Stepwise mutation of a two-helix binding face against ClpS

The target is ClpS, a bacterial adaptor protein that delivers certain substrates to the Clp protease for degradation. The binder is a designed miniprotein of 88 residues. All structures and effects described here come from computation; nothing has been measured in the laboratory.

Target sequence, ClpS: MARGRMDGMTERPEGQTGPRKSGPRVDRPWKVILYNDDVHKFEDVVRQVRKATGFSLLRAMEITYVAHNVGEAVVYEGAFIDCVQVADELRKAGLSARIFG
Starting binder sequence: SDERFEKAAEEIAEAILDFIERYRERKEKGEEGEEEEEEEEDLKAYERLQSAAKDFEKLPDPDSPEQRRILRLIKALLSFVYSLIKSQ

The predicted pose of the binder on its target:
Amino acid sequence: MARGRMDGMTERPEGQTGPRKSGPRVDRPWKVILYNDDVHKFEDVVRQVRKATGFSLLRAMEITYVAHNVGEAVVYEGAFIDCVQVADELRKAGLSARIFG
Amino acid sequence: SDERFEKAAEEIAEAILDFIERYRERKEKGEEGEEEEEEEEDLKAYERLQSAAKDFEKLPDPDSPEQRRILRLIKALLSFVYSLIKSQ
Repeated sequence: MARGRMDGMTERPEGQTGPRKSGPRVDRPWKVILYNDDVHKFEDVVRQVRKATGFSLLRAMEITYVAHNVGEAVVYEGAFIDCVQVADELRKAGLSARIFG
Repeated sequence: SDERFEKAAEEIAEAILDFIERYRERKEKGEEGEEEEEEEEDLKAYERLQSAAKDFEKLPDPDSPEQRRILRLIKALLSFVYSLIKSQ
């Protein structure tokens, strides 16, 4: 029996067509963006990306190369809680990472 | 066929990373005084990596955009290695 508000359903004033969503974040992936810096060596960033994501070596090298050359790279896309964990691991290593959703 | 390509790609990626790590460790330990000889050895290691990449280039499926992208990535990583060696 559902009483009152559910986490997946947000009570909104009438007249709003807002796309704002609440509850579990399953309908749109969040992203973790890694930004280049001049402090960390390429190979150290690769290892940190592997550690934070569990990705293959080749994938981690690709992400790191893009961040190095372009200035930023998408490291991870997925559920918010997973993005928080990935961003936290990167930040613990002193890397600049942000979550967008 | 994809399995052979993926295995070769990972092996080359590991060799590239291993080279970069060893290069950095040597430079960080301050082993100086034989810089020209060290560069020649580094360029030989680079040439071996480049030769492996040329053999790898023969593996991609021409109709596989993913495999071509990975080949481009490996070539770009080798260019990064070369520039690292020459930046001294």

The site on ClpS is mostly helical. Phe42, Val46, Leu57, Leu58, Met61 and Tyr65 give it a greasy, partly aromatic surface, while Lys41, Glu43, Arg47, Glu62 and His68 add charge and polarity around it. The binder covers this surface with two helices. From helix 1, Ala13, Ile16, Leu17 and Ile20 supply nonpolar contacts, and Glu21, Arg24 and Glu28 pair with charged target residues. From helix 3, Ile70, Leu73, Ala76, Leu77 and Phe80 pack against the target, and Arg69 forms a salt bridge with target Glu62. Each step below is compared with the best design so far, called the parent.

1. The first mutation is F80P, on helix 3. Predicted binding by the F80P variant trails that of the parent, which is kept. Phe80 packs against target Phe42 and His68; Pro80 makes no lasting contact with the target. The likely reason is the loss of a large aromatic side chain from a spot where the target offers an aromatic partner.

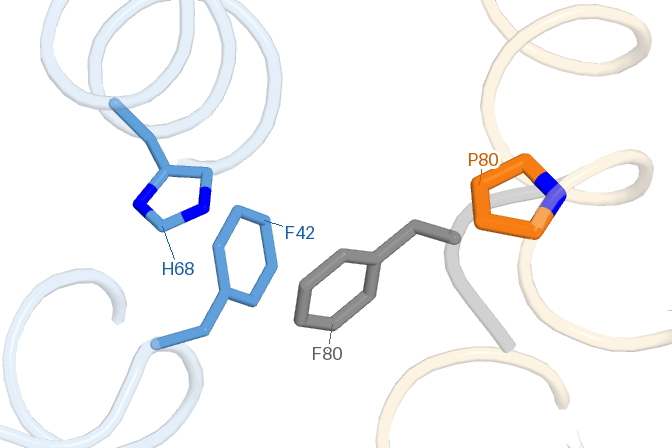
Close-up of F80P with target Phe42 and His68; the old side chain is gray, the new one orange and the target blue. Dashes in these pictures mark polar contacts in a single prediction; the discussion ignores those that don't recur across predictions.

2. Let's talk about E14S on helix 1 together with F80L on helix 3. The pair is predicted to hurt binding to the target, so the parent stays. Ser14 nearly loses the contact that Glu14 makes with target Leu57, and Leu80 keeps Phe42 but gives up His68. Glu10 and Leu17 of the binder gain contacts with Leu58 and Met61, evidently without making up the difference. Leucine is smaller than phenylalanine and not aromatic, which may matter here, but the two mutations can't be separated.

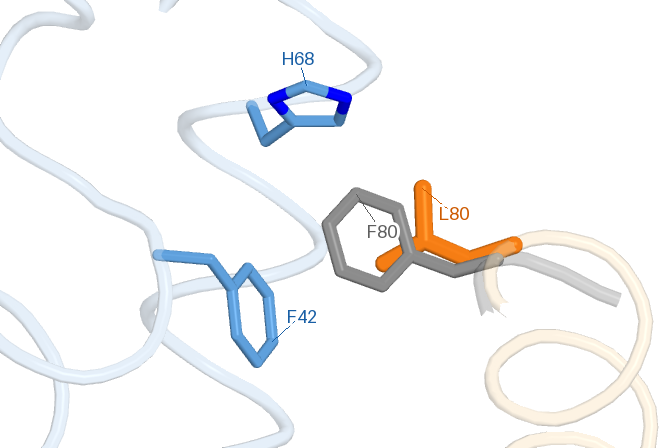
Close-up of F80L, with target Phe42 and His68.

3. It is R24S, on helix 1, that is being evaluated, and the resulting binder is predicted to be a tighter binder of the target than the parent. It becomes the new parent. Arg24 packs on target Lys41 and Glu43 and has a salt bridge with Glu43; Ser24 keeps only a hydrogen bond to Glu43. Meanwhile Leu17 shifts from Leu57 to Phe42, Val46 and Met61, though Ile20 loses Glu43 and Leu77 loses Phe42. Perhaps the smaller side chain leaves its neighbors freer to settle, and removing a positive charge from beside Lys41 may also help.

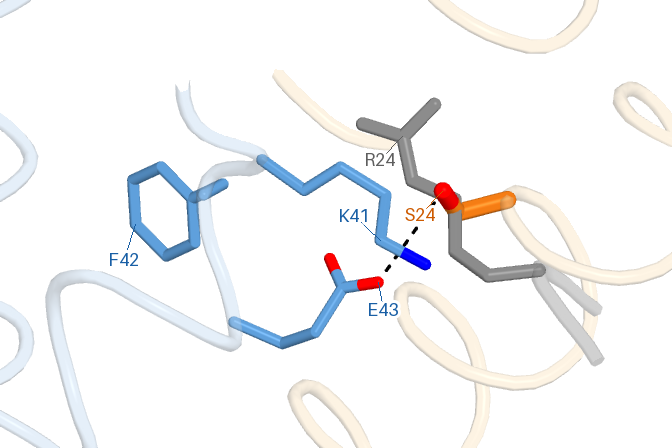
Close-up of R24S, with target Lys41, Phe42 and Glu43.

4. Note on L77F, on helix 3: it is predicted to leave affinity for the target about as it was, and the parent is retained. Leu77 packs on target Met61 and Tyr65; Phe77 keeps both and adds Glu62. Binder Arg69 also no longer lies close to the like-charged Arg59 of the target. Both side chains are nonpolar, which probably explains why the exchange is tolerated in this parent.

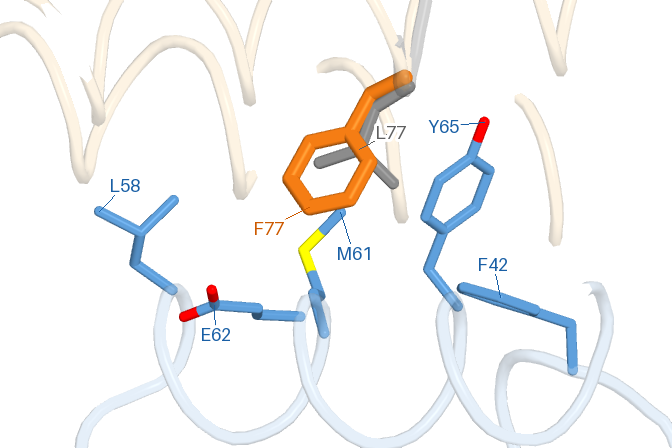
Close-up of L77F, with target Phe42, Leu58, Met61, Glu62 and Tyr65.

5. Next come I16Y and I20N, both on helix 1. Predicted binding by the double variant falls far short of the parent's, and the parent stands. Ile16 packs on target Met61 and Ile20 on Phe42, but neither replacement can be placed with confidence in the model. Asparagine is polar and seems a poor match for Phe42, while tyrosine is much bulkier than isoleucine. How the large loss divides between them is unknown.

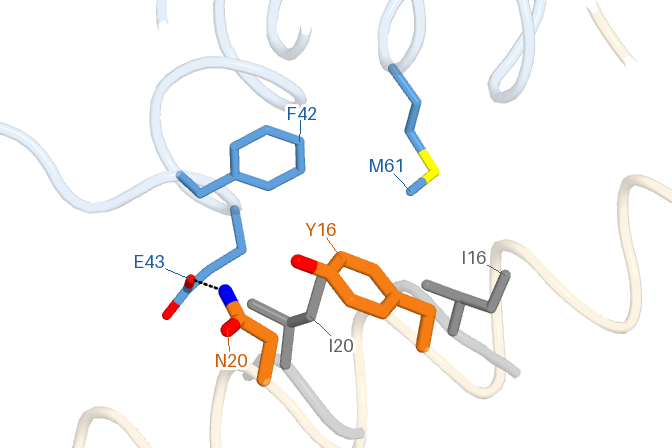
Close-up of I16Y and I20N, with target Phe42, Glu43 and Met61.

6. Let's talk about L17Y and I20M, again on helix 1. Together they are predicted to make little difference to binding, and the parent is unchanged. Tyr17 gives up target Phe42 but gains Leu57 and a hydrogen bond from its side chain to the backbone of Glu43, while still packing on Glu43, Val46 and Met61. Met20 stays on Phe42. Ser24 gains Lys41, but Glu21 loses both its packing on Glu43 and its salt bridge with Arg47. These gains and losses may roughly cancel.

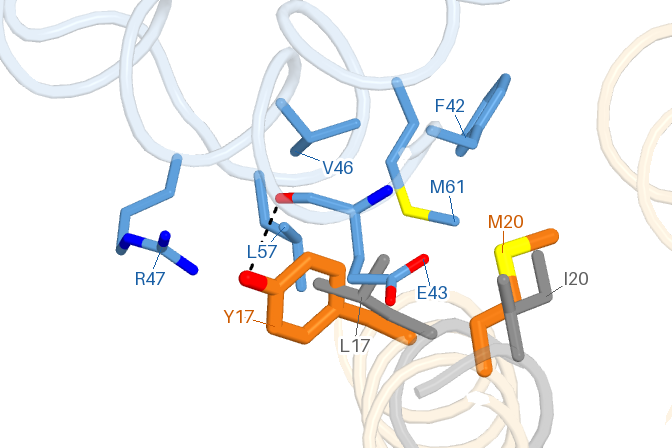
Close-up of L17Y and I20M, with target Phe42, Glu43, Val46, Arg47, Leu57 and Met61.

7. It is E10A with I20V, both on helix 1, that is being evaluated, and the resulting binder is predicted to be about as tight as the parent, which carries on. Glu10 has only marginal contact with target Ser56, Leu57 and Leu58, and Ala10 has none that lasts. Val20 still packs on Phe42, as Ile20 does. The likely reason is that little is lost at position 10 and the side chain at 20 stays nonpolar.

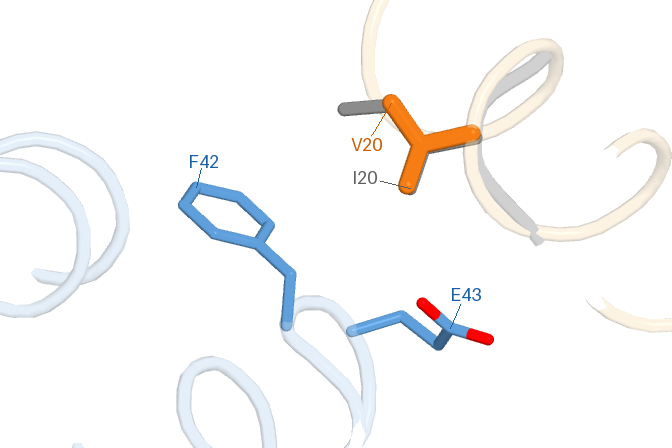
Close-up of I20V, with target Phe42 and Glu43.

8. Note on E21R, on helix 1: predicted affinity for the target stays about where it was, and the parent is kept. Glu21 packs on target Glu43 and has a salt bridge with Arg47. Arg21 loses that bridge but still packs on Glu43, while Ser24 loses its hydrogen bond to Glu43. The new positive charge beside negative Glu43 may compensate for what disappears.

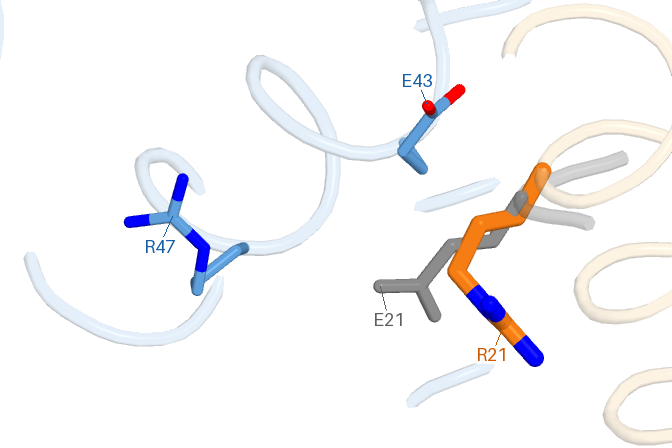
Close-up of E21R, with target Glu43 and Arg47.

9. Position 80 on helix 3 is now changed by F80H. Predicted binding by this variant trails that of the parent, so the parent remains. Phe80 packs on target Phe42, Tyr65 and His68; His80 holds only Tyr65. Histidine is aromatic too, but smaller and more polar, and that probably suits this greasy spot less well.

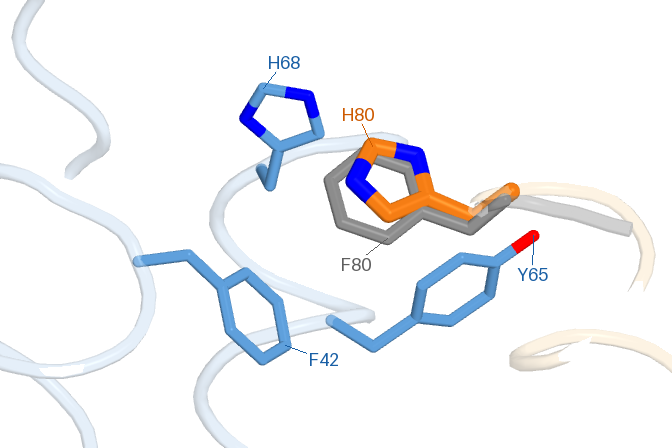
Close-up of F80H, with target Phe42, Tyr65 and His68.

10. Let's talk about A9P, on helix 1. It is predicted to leave binding to the target much the same, and the parent is not replaced. Residue 9 only grazes target Leu58, before and after. Nearby Glu10 gains packing on Leu58 and hydrogen bonds to Ser56 and the backbone of Leu58. Why these added contacts bring no predicted gain is not clear from the interface.

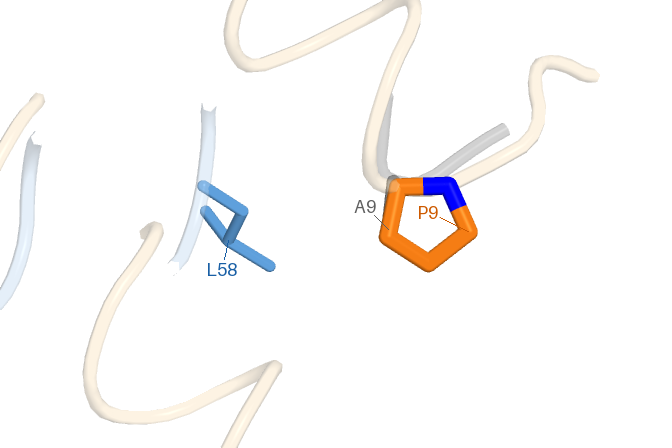
Close-up of A9P, with target Leu58.

11. It is L17Y on helix 1 with K86M on helix 3 that is being evaluated, and the resulting binder is predicted to be tighter than the parent. It takes over as parent. Tyr17 again trades target Phe42 for Leu57 and a side-chain hydrogen bond to the backbone of Glu43. Glu21 loses its salt bridge with Arg47 and Ile70 its contact with Leu58, while Arg69 moves away from like-charged Arg59. Tyrosine can pack and hydrogen-bond at once, which may be the advantage. Yet residue 86 touches nothing on the target in either form, so the contacts can't say whether K86M contributes.

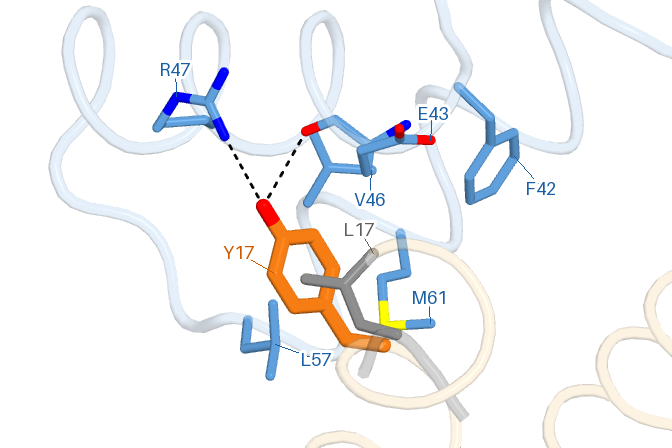
Close-up of L17Y, with target Phe42, Glu43, Val46, Arg47, Leu57 and Met61.

12. Note on I20F, on helix 1, and R69H, on helix 3: together they are predicted to leave affinity roughly as is, and the parent stays. Phe20 packs on target Phe42 and Glu43, just as Ile20 does. His69 replaces the salt bridge of Arg69 to Glu62 with a hydrogen bond. Ala13, Ser24 and Ile70 gain contacts with Leu57, Lys41 and Leu58, while Tyr17 loses Met61. The main interactions at both mutated positions have workable substitutes, which probably accounts for the small effect.

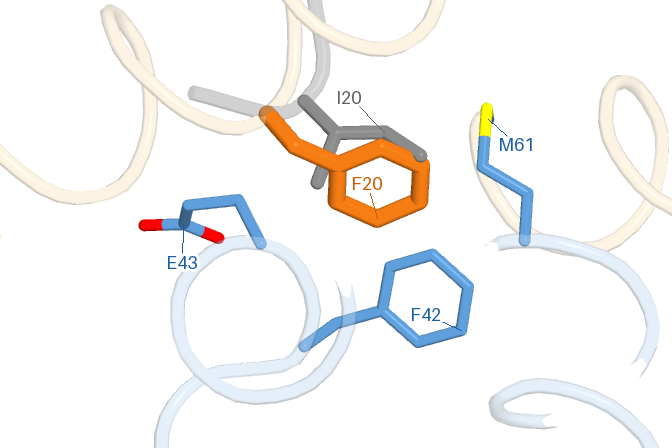
Close-up of I20F, with target Phe42, Glu43 and Met61.

13. L77F is now made in the parent that carries Tyr17 and Met86. Predicted binding by this variant trails that of the parent, which is retained. Phe77 keeps target Met61 and Tyr65 and gains Phe42, but three neighbors lose contacts: Tyr17 with Met61, Ala76 with Tyr65 and Phe80 with Phe42. Arg69 also comes near like-charged Arg59. The larger ring may crowd its surroundings more in this parent than in the one used at step 4.

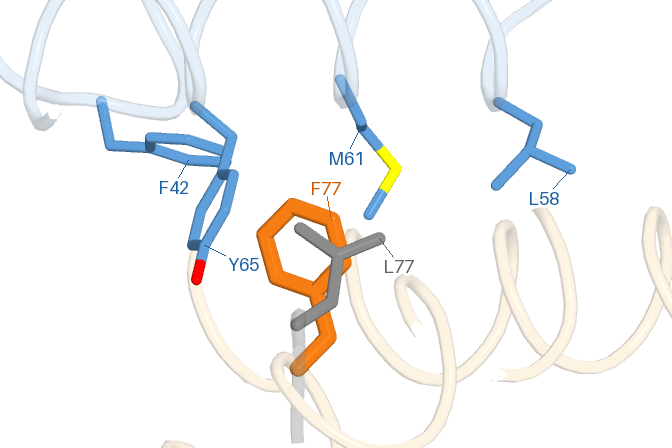
Close-up of L77F, with target Phe42, Leu58, Met61 and Tyr65.

14. Let's talk about I20F and L77F combined, one on each helix. The pair is predicted to hurt binding badly, and the parent holds. Phe20 keeps target Phe42 but loses Glu43, and Phe77 gains Phe42. Tyr17 loses Met61, and Phe80 loses both Phe42 and Tyr65. Two added aromatic rings probably compete with Phe80 for the same surface. The loss is larger than with L77F alone.

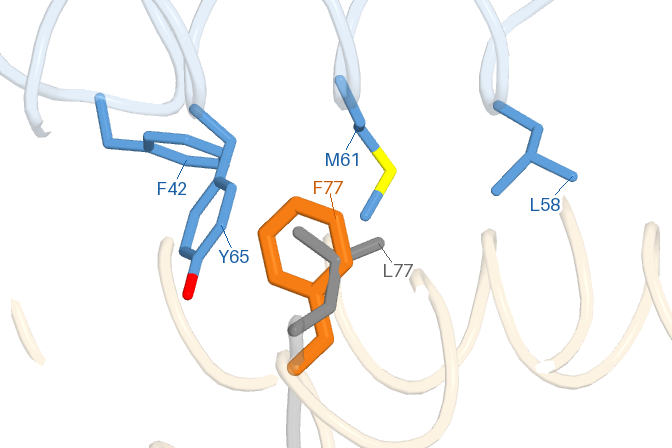
Close-up of L77F, from the double variant, with target Phe42, Leu58, Met61 and Tyr65.

15. It is I20F alone, on helix 1, that is being evaluated, and the resulting binder is predicted to be about as tight as the parent, which stays in place. Phe20 packs on target Phe42 and Glu43, as Ile20 does. Ala13 gains Leu57, while Tyr17 loses its hydrogen bond to the backbone of Glu43 and Glu21 its packing there. One nonpolar side chain replacing another against Phe42 likely keeps the balance.

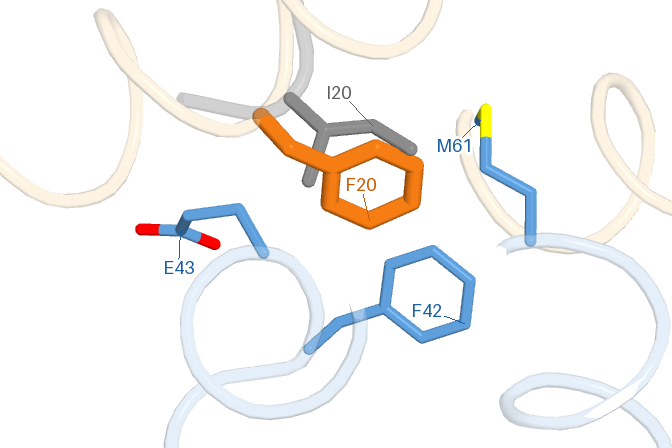
Close-up of I20F, with target Phe42, Glu43 and Met61.

16. Note on R68Q, on helix 3: it is predicted to leave affinity for the target essentially as is, and the parent is kept. Neither Arg68 nor Gln68 has a lasting contact with the target, which fits the absence of a clear effect.

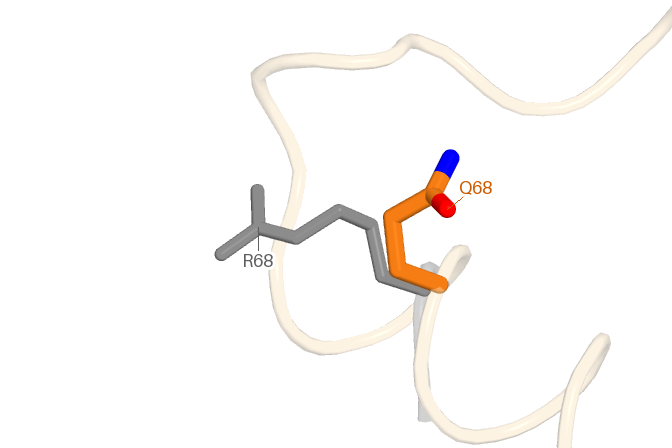
Close-up of R68Q; no target residue is close enough to be drawn.

17. The next pair is Y17E on helix 1 and A76G on helix 3. Predicted binding by this variant trails the parent's by a wide margin, and the parent remains. Glu17 still packs on target Glu43, Leu57 and Met61, but loses Val46 and the hydrogen bond to the backbone of Glu43. Gly76 almost loses Tyr65, and Phe80 loses it entirely. A negative charge next to Glu43 and among nonpolar residues is a probable liability, though the share owed to A76G is unknown.

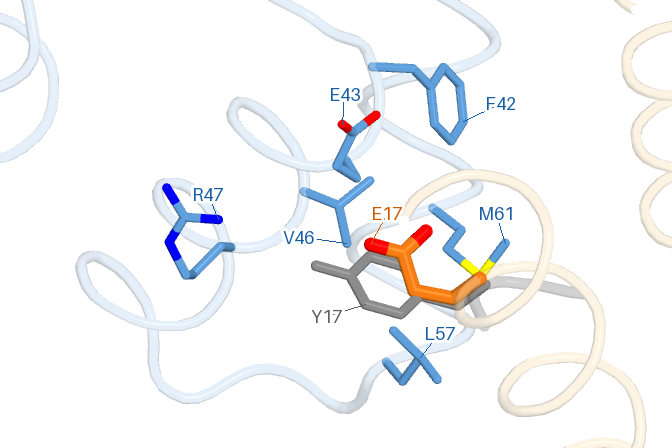
Close-up of Y17E, with target Phe42, Glu43, Val46, Arg47, Leu57 and Met61.

18. Let's talk about E14R, on helix 1. It is predicted to change binding to the target little, if at all, and the parent is not displaced. Arg14 packs on target Leu57, as Glu14 does, but comes near the like-charged Arg50. The retained packing probably matters most, with the nearby charge too weak a penalty to show.

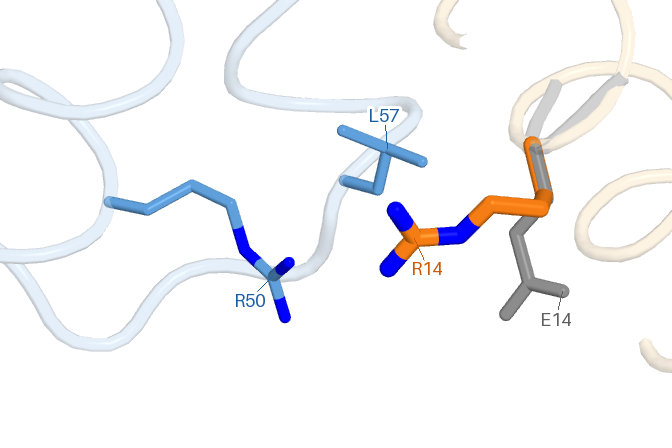
Close-up of E14R, with target Arg50 and Leu57.

The best design is therefore the one from step 11, which differs from the start by L17Y, R24S and K86M and is predicted to bind better than the start.

Final binder sequence: SDERFEKAAEEIAEAIYDFIERYSERKEKGEEGEEEEEEEEDLKAYERLQSAAKDFEKLPDPDSPEQRRILRLIKALLSFVYSLIMSQ

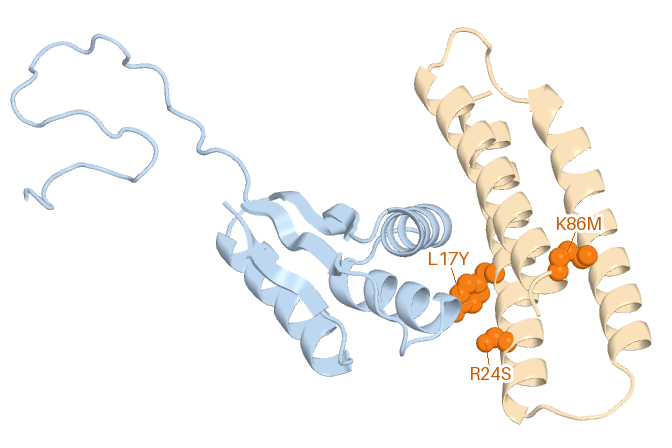
The whole final complex, with the target pale blue, the binder pale orange and the side chains that differ from the start shown as orange spheres.

What does ClpS want from a binder here? The predictions favor two helices that present a nonpolar face to Phe42, Leu57, Leu58, Met61 and Tyr65, with polar groups placed around it. Position 80 carries much of this and favors phenylalanine: proline and histidine are each predicted to weaken binding, and leucine does no better in a pair. Position 20 accepts isoleucine or phenylalanine, and valine and methionine appear in pairs that hold level; asparagine appears only in a pair that fares far worse.

At position 17, tyrosine looks promising, since it packs and also reaches the backbone of Glu43. Its support is qualified, because it was tried only alongside other mutations, once level and once better. Glutamate there is best avoided, with the same caution about its partner. Position 77 favors leucine once Tyr17 and Met86 are present, and adding bulk at 77 and 20 together looks especially costly.

Among the polar positions, 24 favors a small serine near Glu43 over a long arginine. Position 21 tolerates either charge, and position 14 takes glutamate or arginine as long as the contact with Leu57 survives. The broader lesson is to protect the nonpolar core first, and to judge a new contact by what its neighbors give up for it.